A nanobody against a nuclear transport factor 2 family protein

The target is a nuclear transport factor 2 family protein from Actinomycetes, or possibly one domain of it. The site is a largely hydrophobic surface formed by beta strands and neighboring loops. The structures and binding effects described here are all predicted by computation, not measured in a laboratory.

Target sequence: MLEHVPDLTFELVSLRVGEDFWVVQWKVTGTSASGAGVNVDLADFVLVENGAVKEKHSYVDGVAMQAALAPAEGAS

Starting nanobody: QVQLVESGGGLVQAGGSLRLSCAASGRLSSNTLMGWFRQAPGKEREFVAAILLINGRTYYADSVKGRFTISRDNAKNTVYLQMNSLKPEDTAVYYCAALDLLLYSLGRENADYWGQGTQVTVSS

Residues are numbered sequentially along each chain, not by an antibody scheme. The target's strands present F10, L12, L15, V17, W22, V24, W26, L42 and V53, along with the polar D44, K56 and S58, while E19, N50 and G51 lie in loops. The binder meets them with its framework and its three binding loops, CDR1, CDR2 and CDR3. Every swap is in the binder, and each variant is made from and compared with the working design, meaning the best one so far.

The first variant makes the swap Y104L in CDR3, where the tyrosine rests against the target's W22 and V53. Bearing it, the binder is predicted to bind less strongly. No reliable bound structure emerges to explain why. Leucine is hydrophobic too, so side-chain shape may matter here.

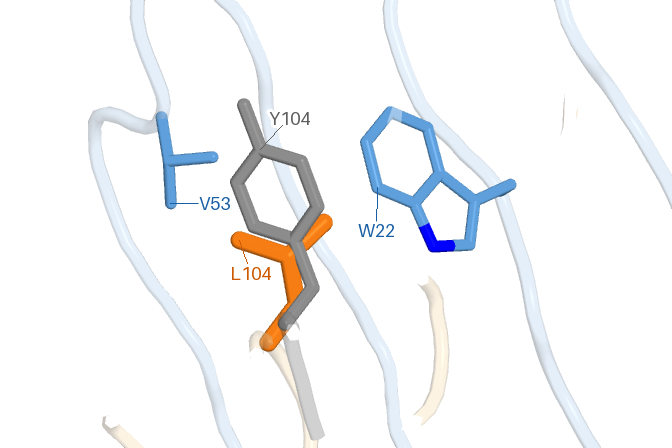
Y104L beside W22 and V53, with the old side chain in gray, the new one in orange and target residues in blue. Throughout, dashed lines are the polar contacts of just the one model drawn; only those that persist from model to model count as bonds in the text.

Next come L102F and D112Y together, both in CDR3. L102 touches the target's F10 and W26, while D112 has no lasting contact. Think of the pair as a large downgrade to predicted binding. The complex cannot be modelled with confidence, and the two swaps' effects cannot be separated.

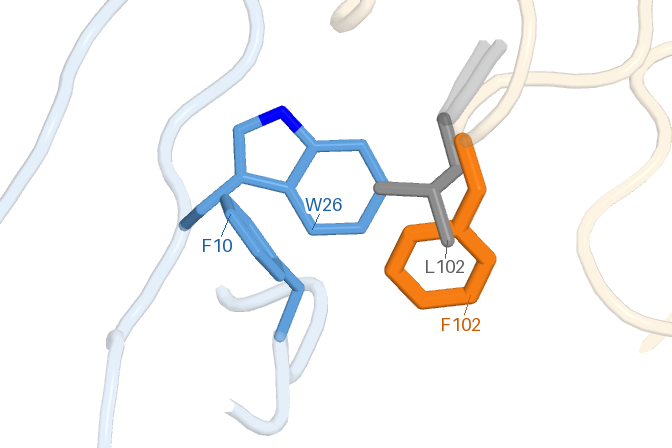
L102F near F10 and W26, with the variant overlaid on the earlier design's pose.

G56D adds a negative charge in CDR2, at a glycine with no consistent target contact. With this swap, predicted affinity holds about steady. The aspartate finds no partner either, which probably explains the indifference. Elsewhere, the binder's E44 no longer sits near the target's like-charged E49, to no evident benefit.

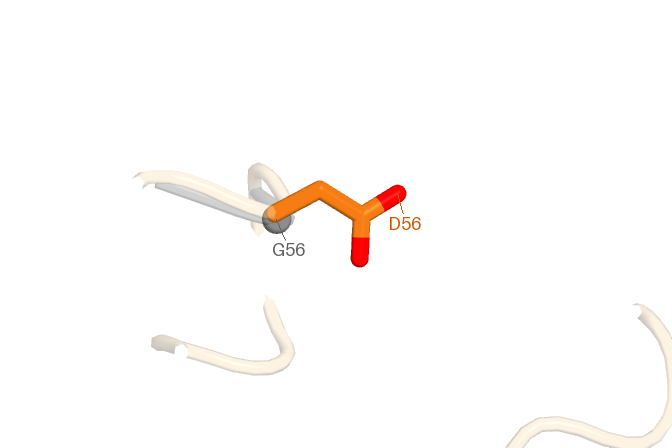
G56D, with no target residue close enough to be drawn.

L101W enlarges a CDR3 residue nestled among the target's L15, W22 and W26. Should the binder carry it, its affinity is expected to fall sharply. The prediction settles on no dependable pose; a rigid double ring may simply be too large for the space leucine fills.

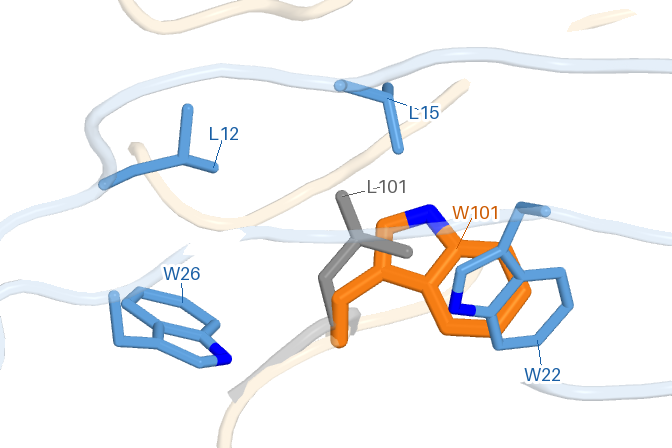
L101W among L12, L15, W22 and W26, overlaid on the earlier pose.

Y104R replaces the tyrosine lying on the target's W22 and V53 with arginine. Bearing this swap, the binder is predicted to bind far less strongly. Its placement is uncertain, but a plausible cause is the cost of taking a charged group out of water and onto a hydrophobic patch.

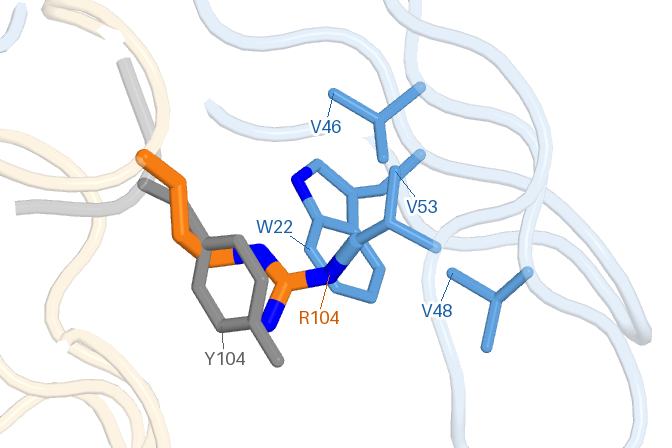
Y104R near W22, V46, V48 and V53.

L52M alters a CDR2 leucine that contacts the target's L12 and L15. Think of it as roughly neutral for predicted binding. Methionine keeps both partners, although the binder's L33 loses touch with L15. A flexible hydrophobic chain of similar size can apparently do leucine's job. The working design keeps L52.

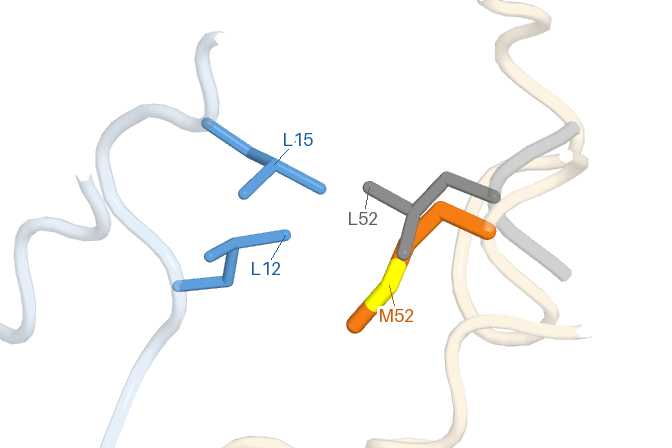
L52M beside L12 and L15.

Another variant combines Y104M with S105I in CDR3. Y104 covers the target's W22 and V53. S105 lies against W26 and hydrogen-bonds to W26 and D44, while its backbone bonds to K56. With these swaps, computed affinity falls. No trustworthy pose results. Isoleucine cannot make serine's side-chain hydrogen bonds, but either swap could be responsible.

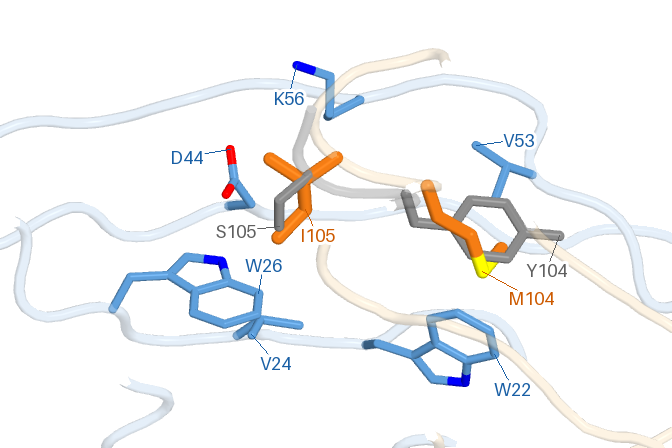
Y104M and S105I near W22, V24, W26, D44, V53 and K56.

L102F now appears alone, replacing the leucine that meets the target's F10 and W26. Should the binder carry just this swap, its predicted affinity drops. The binding arrangement is again unresolved. Aromatic neighbors might seem to invite another ring, but there may be too little room for one.

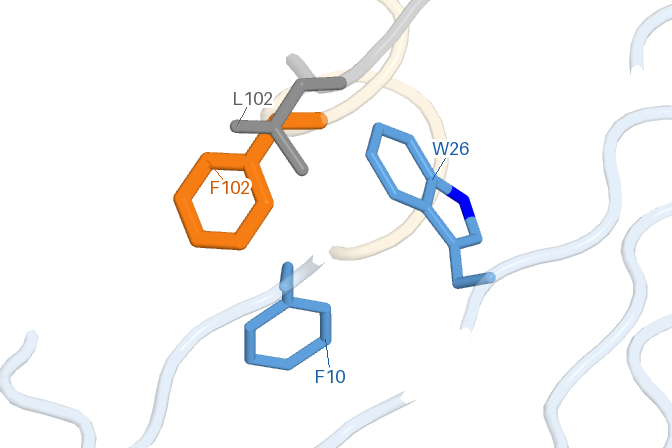
L102F beside F10 and W26.

L101Q puts an amide where leucine touches the target's L15, W22 and W26. Bearing it, the binder is expected to bind much more weakly, and no convincing pose is found. Glutamine is near leucine in size but polar. Taken with the tryptophan result, this suggests the position needs both moderate size and hydrophobicity.

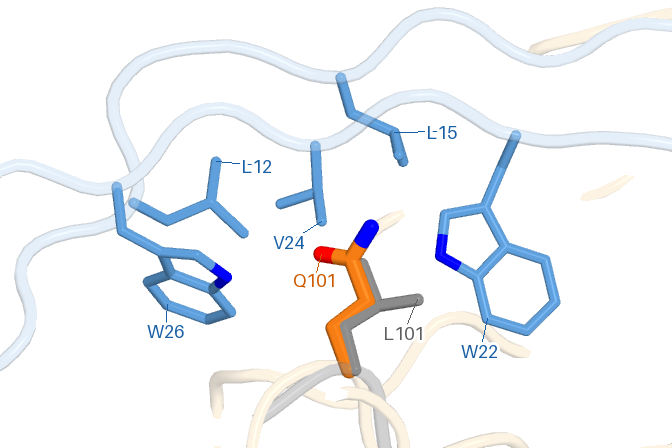
L101Q among L12, L15, W22, V24 and W26, overlaid on the earlier pose.

L33H in CDR1 is paired with L106A in CDR3. These leucines contact the target's L15 and F10, respectively. The combination amounts to a large downgrade in predicted binding, with no reliable structure to inspect. One swap adds polarity and the other trims a side chain, so both could weaken hydrophobic packing, in unknown shares.

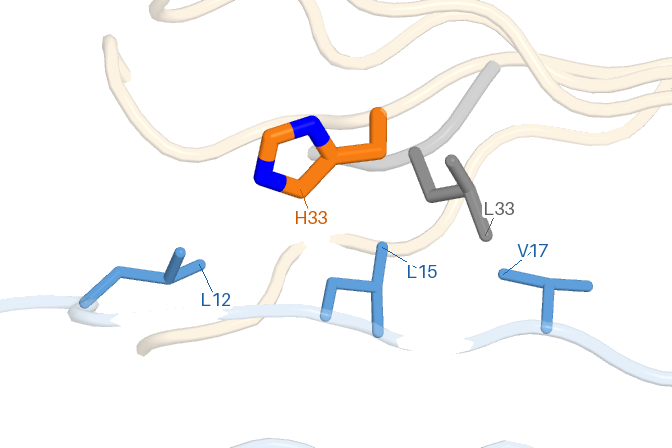
L33H near L12, L15 and V17, overlaid on the earlier pose.

I54L changes a CDR2 isoleucine that has no regular contact with the target. Through this swap, predicted affinity rises. The leucine just grazes the target's L12. Moving the branch point farther from the backbone may improve its reach, though so light a touch hardly explains the gain. This variant becomes the working design.

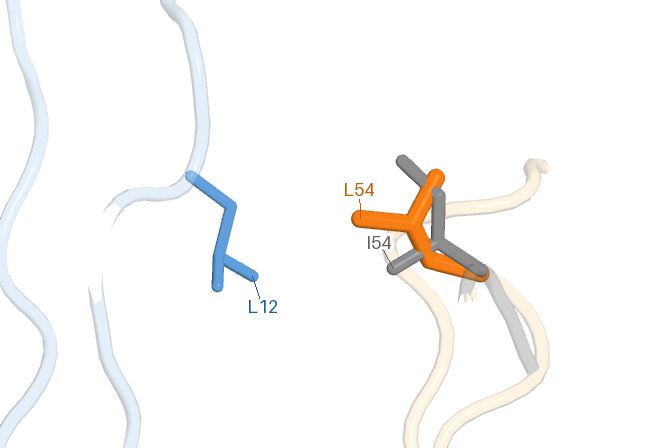
I54L beside L12.

L99Y and S105H arrive together in CDR3. L99 leans on the target's W22, and S105 engages W26, D44 and K56. Should the binder carry both, its affinity is expected to rise. Y99 stays on W22 and adds a hydrogen bond to the backbone of the target's G51. H105 gives up W26 but lies against F10, L42 and D44, retaining the hydrogen bond to D44 and the backbone bond to K56. The binder's L33 also reaches the target's V17. Each new ring combines packing with hydrogen bonding, which plausibly helps, but neither can claim the credit alone. Both join I54L in the working design.

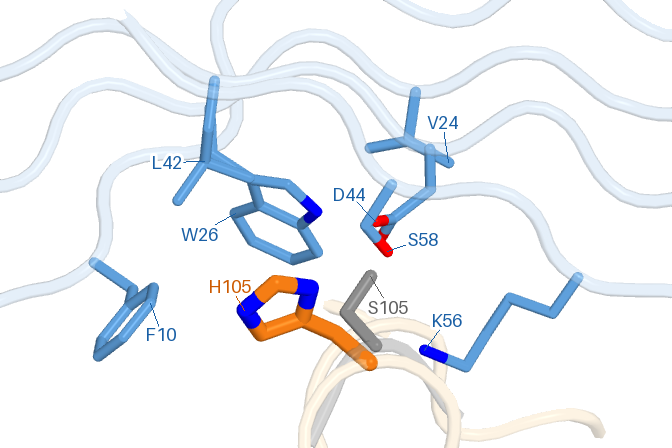
S105H among F10, V24, W26, L42, D44, K56 and S58.

L102F is tried in this updated background, again replacing the leucine on the target's F10 and W26. Bearing it, the binder is predicted to bind far less strongly. The phenylalanine keeps both partners, but the binder's L33 leaves V17, Y104 leaves W22, and the backbone of R45 loses a hydrogen bond to the target's N50. The larger ring seems to fit only by disturbing the rest of the interface.

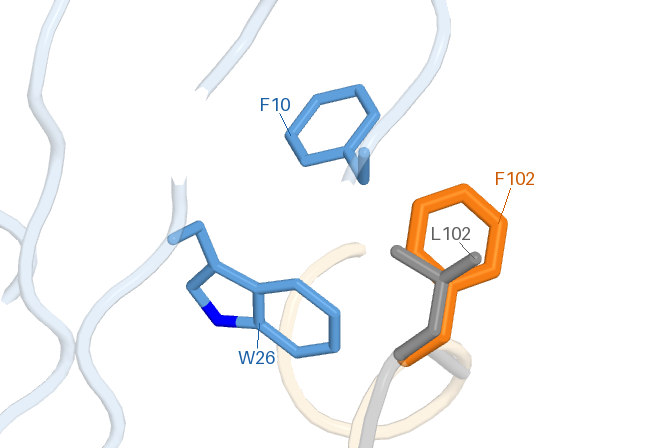
L102F against F10 and W26.

Y99I removes the tyrosine that rests on the target's W22 and bonds to the G51 backbone. Think of this as a severe downgrade to modelled binding. Isoleucine holds no stable contact, and the binder's L33 and F37 lose the target's V17 and G51, respectively. It probably lacks the reach, as well as the hydroxyl, to serve here. This supports a role for Y99 without showing what H105 contributes.

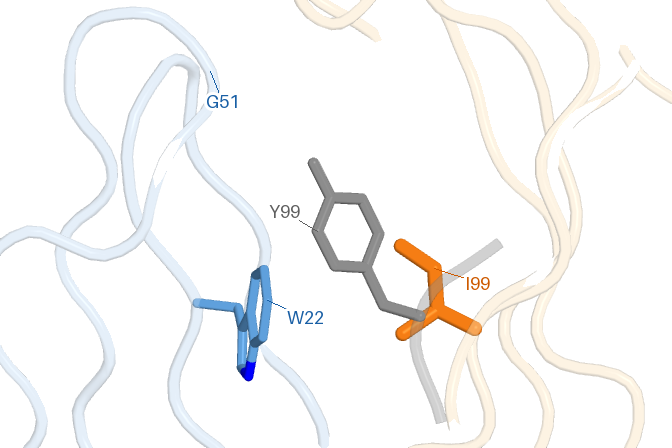
Y99I near W22 and G51.

L52D substitutes aspartate for the leucine touching the target's L12 and L15. With this swap, computed affinity falls steeply, and the binder cannot be placed confidently. Unlike methionine, aspartate brings a charge that neither target leucine can satisfy, which is the likely problem.

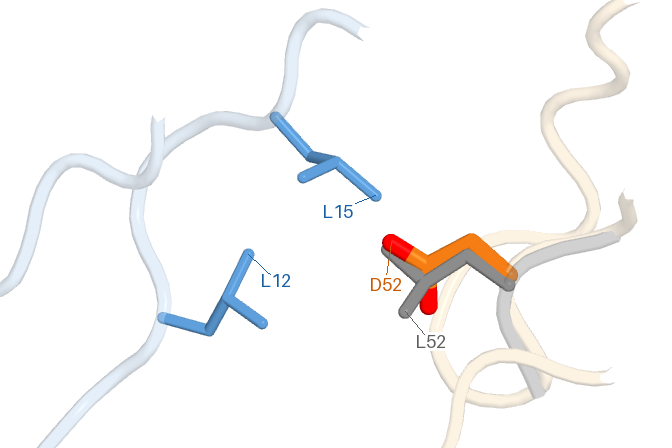
L52D near L12 and L15, overlaid on the earlier pose.

L52V shortens that same leucine on the target's L12 and L15. Should the binder carry it, a large fall in affinity is predicted. Valine keeps L15 but misses L12. In the framework, the backbone hydrogen bonds from R45 to the target's N50 and from D62 to E19 disappear, as does F47's contact with E19. The position appears to need length as well as hydrophobicity.

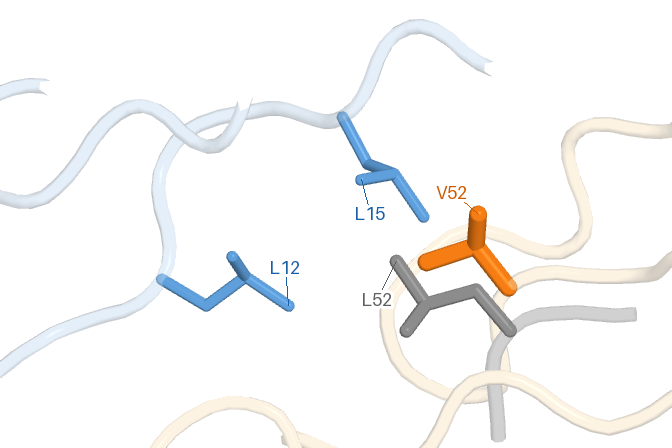
L52V beside L12 and L15.

L33E in CDR1 comes with L54F in CDR2. L33 touches the target's L15 and V17, and L54 touches L12. Bearing both swaps, the binder is expected to bind much less strongly. E33 retains only L15, while F54 spreads across L12, V13 and S14. The binder's L52 loses L12 and Y59 stops packing against L15, as E44 and R45 form new hydrogen bonds with the target's N50. A charge on a hydrophobic surface is a reasonable suspect, but the bulky ring could also be displacing its neighbors.

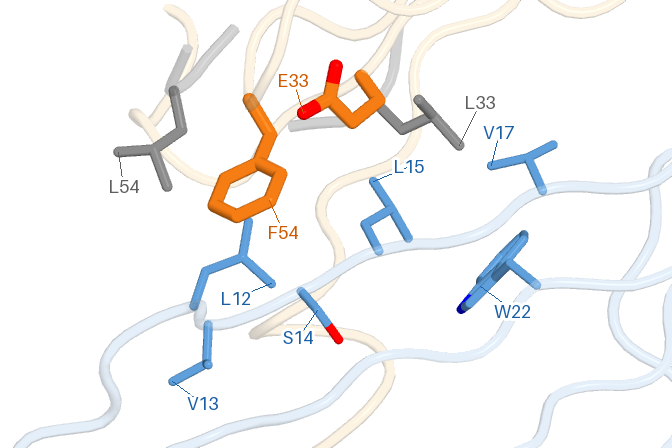
L33E and L54F near L12, V13, S14, L15, V17 and W22.

Y104I puts isoleucine in place of the CDR3 tyrosine on the target's W22 and V53. Think of it as an upgrade to predicted binding. I104 keeps both partners. The binder's N31 and L101 now reach the target's L12, L33 trades V17 for W22, and F47 leaves E19. A compact side chain branched near the backbone may let the binder settle more snugly. Leucine fared poorly here, but in the starting background, so shape and context could both matter. This variant becomes the working design.

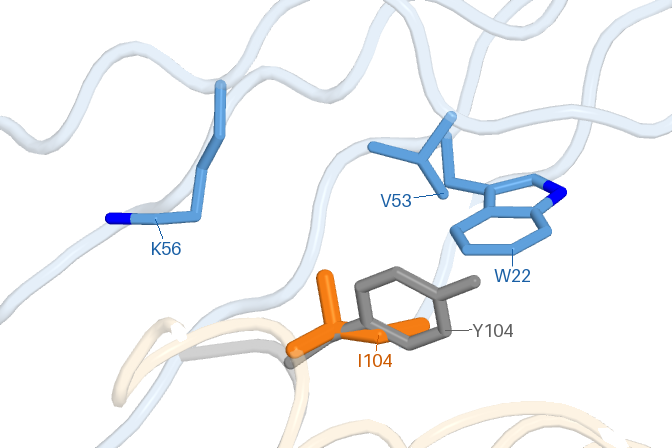
Y104I beside W22, V53 and K56.

The best design overall therefore carries I54L, L99Y, Y104I and S105H. It is predicted to bind far better than the starting nanobody, though confidence in its modelled interface is only moderate.

Final sequence: QVQLVESGGGLVQAGGSLRLSCAASGRLSSNTLMGWFRQAPGKEREFVAAILLLNGRTYYADSVKGRFTISRDNAKNTVYLQMNSLKPEDTAVYYCAAYDLLLIHLGRENADYWGQGTQVTVSS

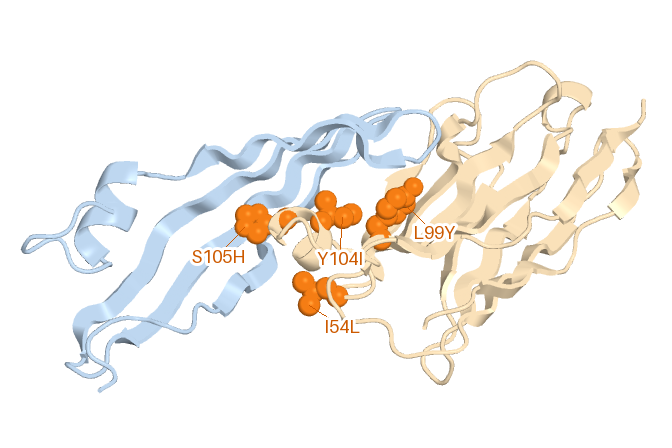
The final complex, with the target in pale blue, the binder in pale orange and side chains that differ from the start as orange spheres.

For this target, the predictions favor well-fitted hydrophobic side chains across the strands. In the binder's CDR3, that means leucine at 101 among the target's L12, L15, W22, V24 and W26, leucine at 102 on F10 and W26, and isoleucine at 104 on W22 and V53. In CDR2, they favor leucine or methionine at 52 to span L12 and L15, and leucine at 54 beside L12. Leucine at 33 also looks worth keeping, though it was never changed alone.

Polar groups are favored where they have a partner: the binder's Y99 with the target's G51 backbone, and H105 with D44, although histidine's separate benefit is untested. The binder's Y59 similarly bonds to the L15 backbone in the model, while untested framework residues cover V17, N50 and G51.

The predictions argue against charge at binder positions 52 and 104, a polar amide at 101, larger rings at 101 and 102, and short branched side chains such as valine at 52 or isoleucine at 99. Hydrophobicity alone does not appear sufficient: each side chain needs the length and shape to reach its partners without crowding its neighbors.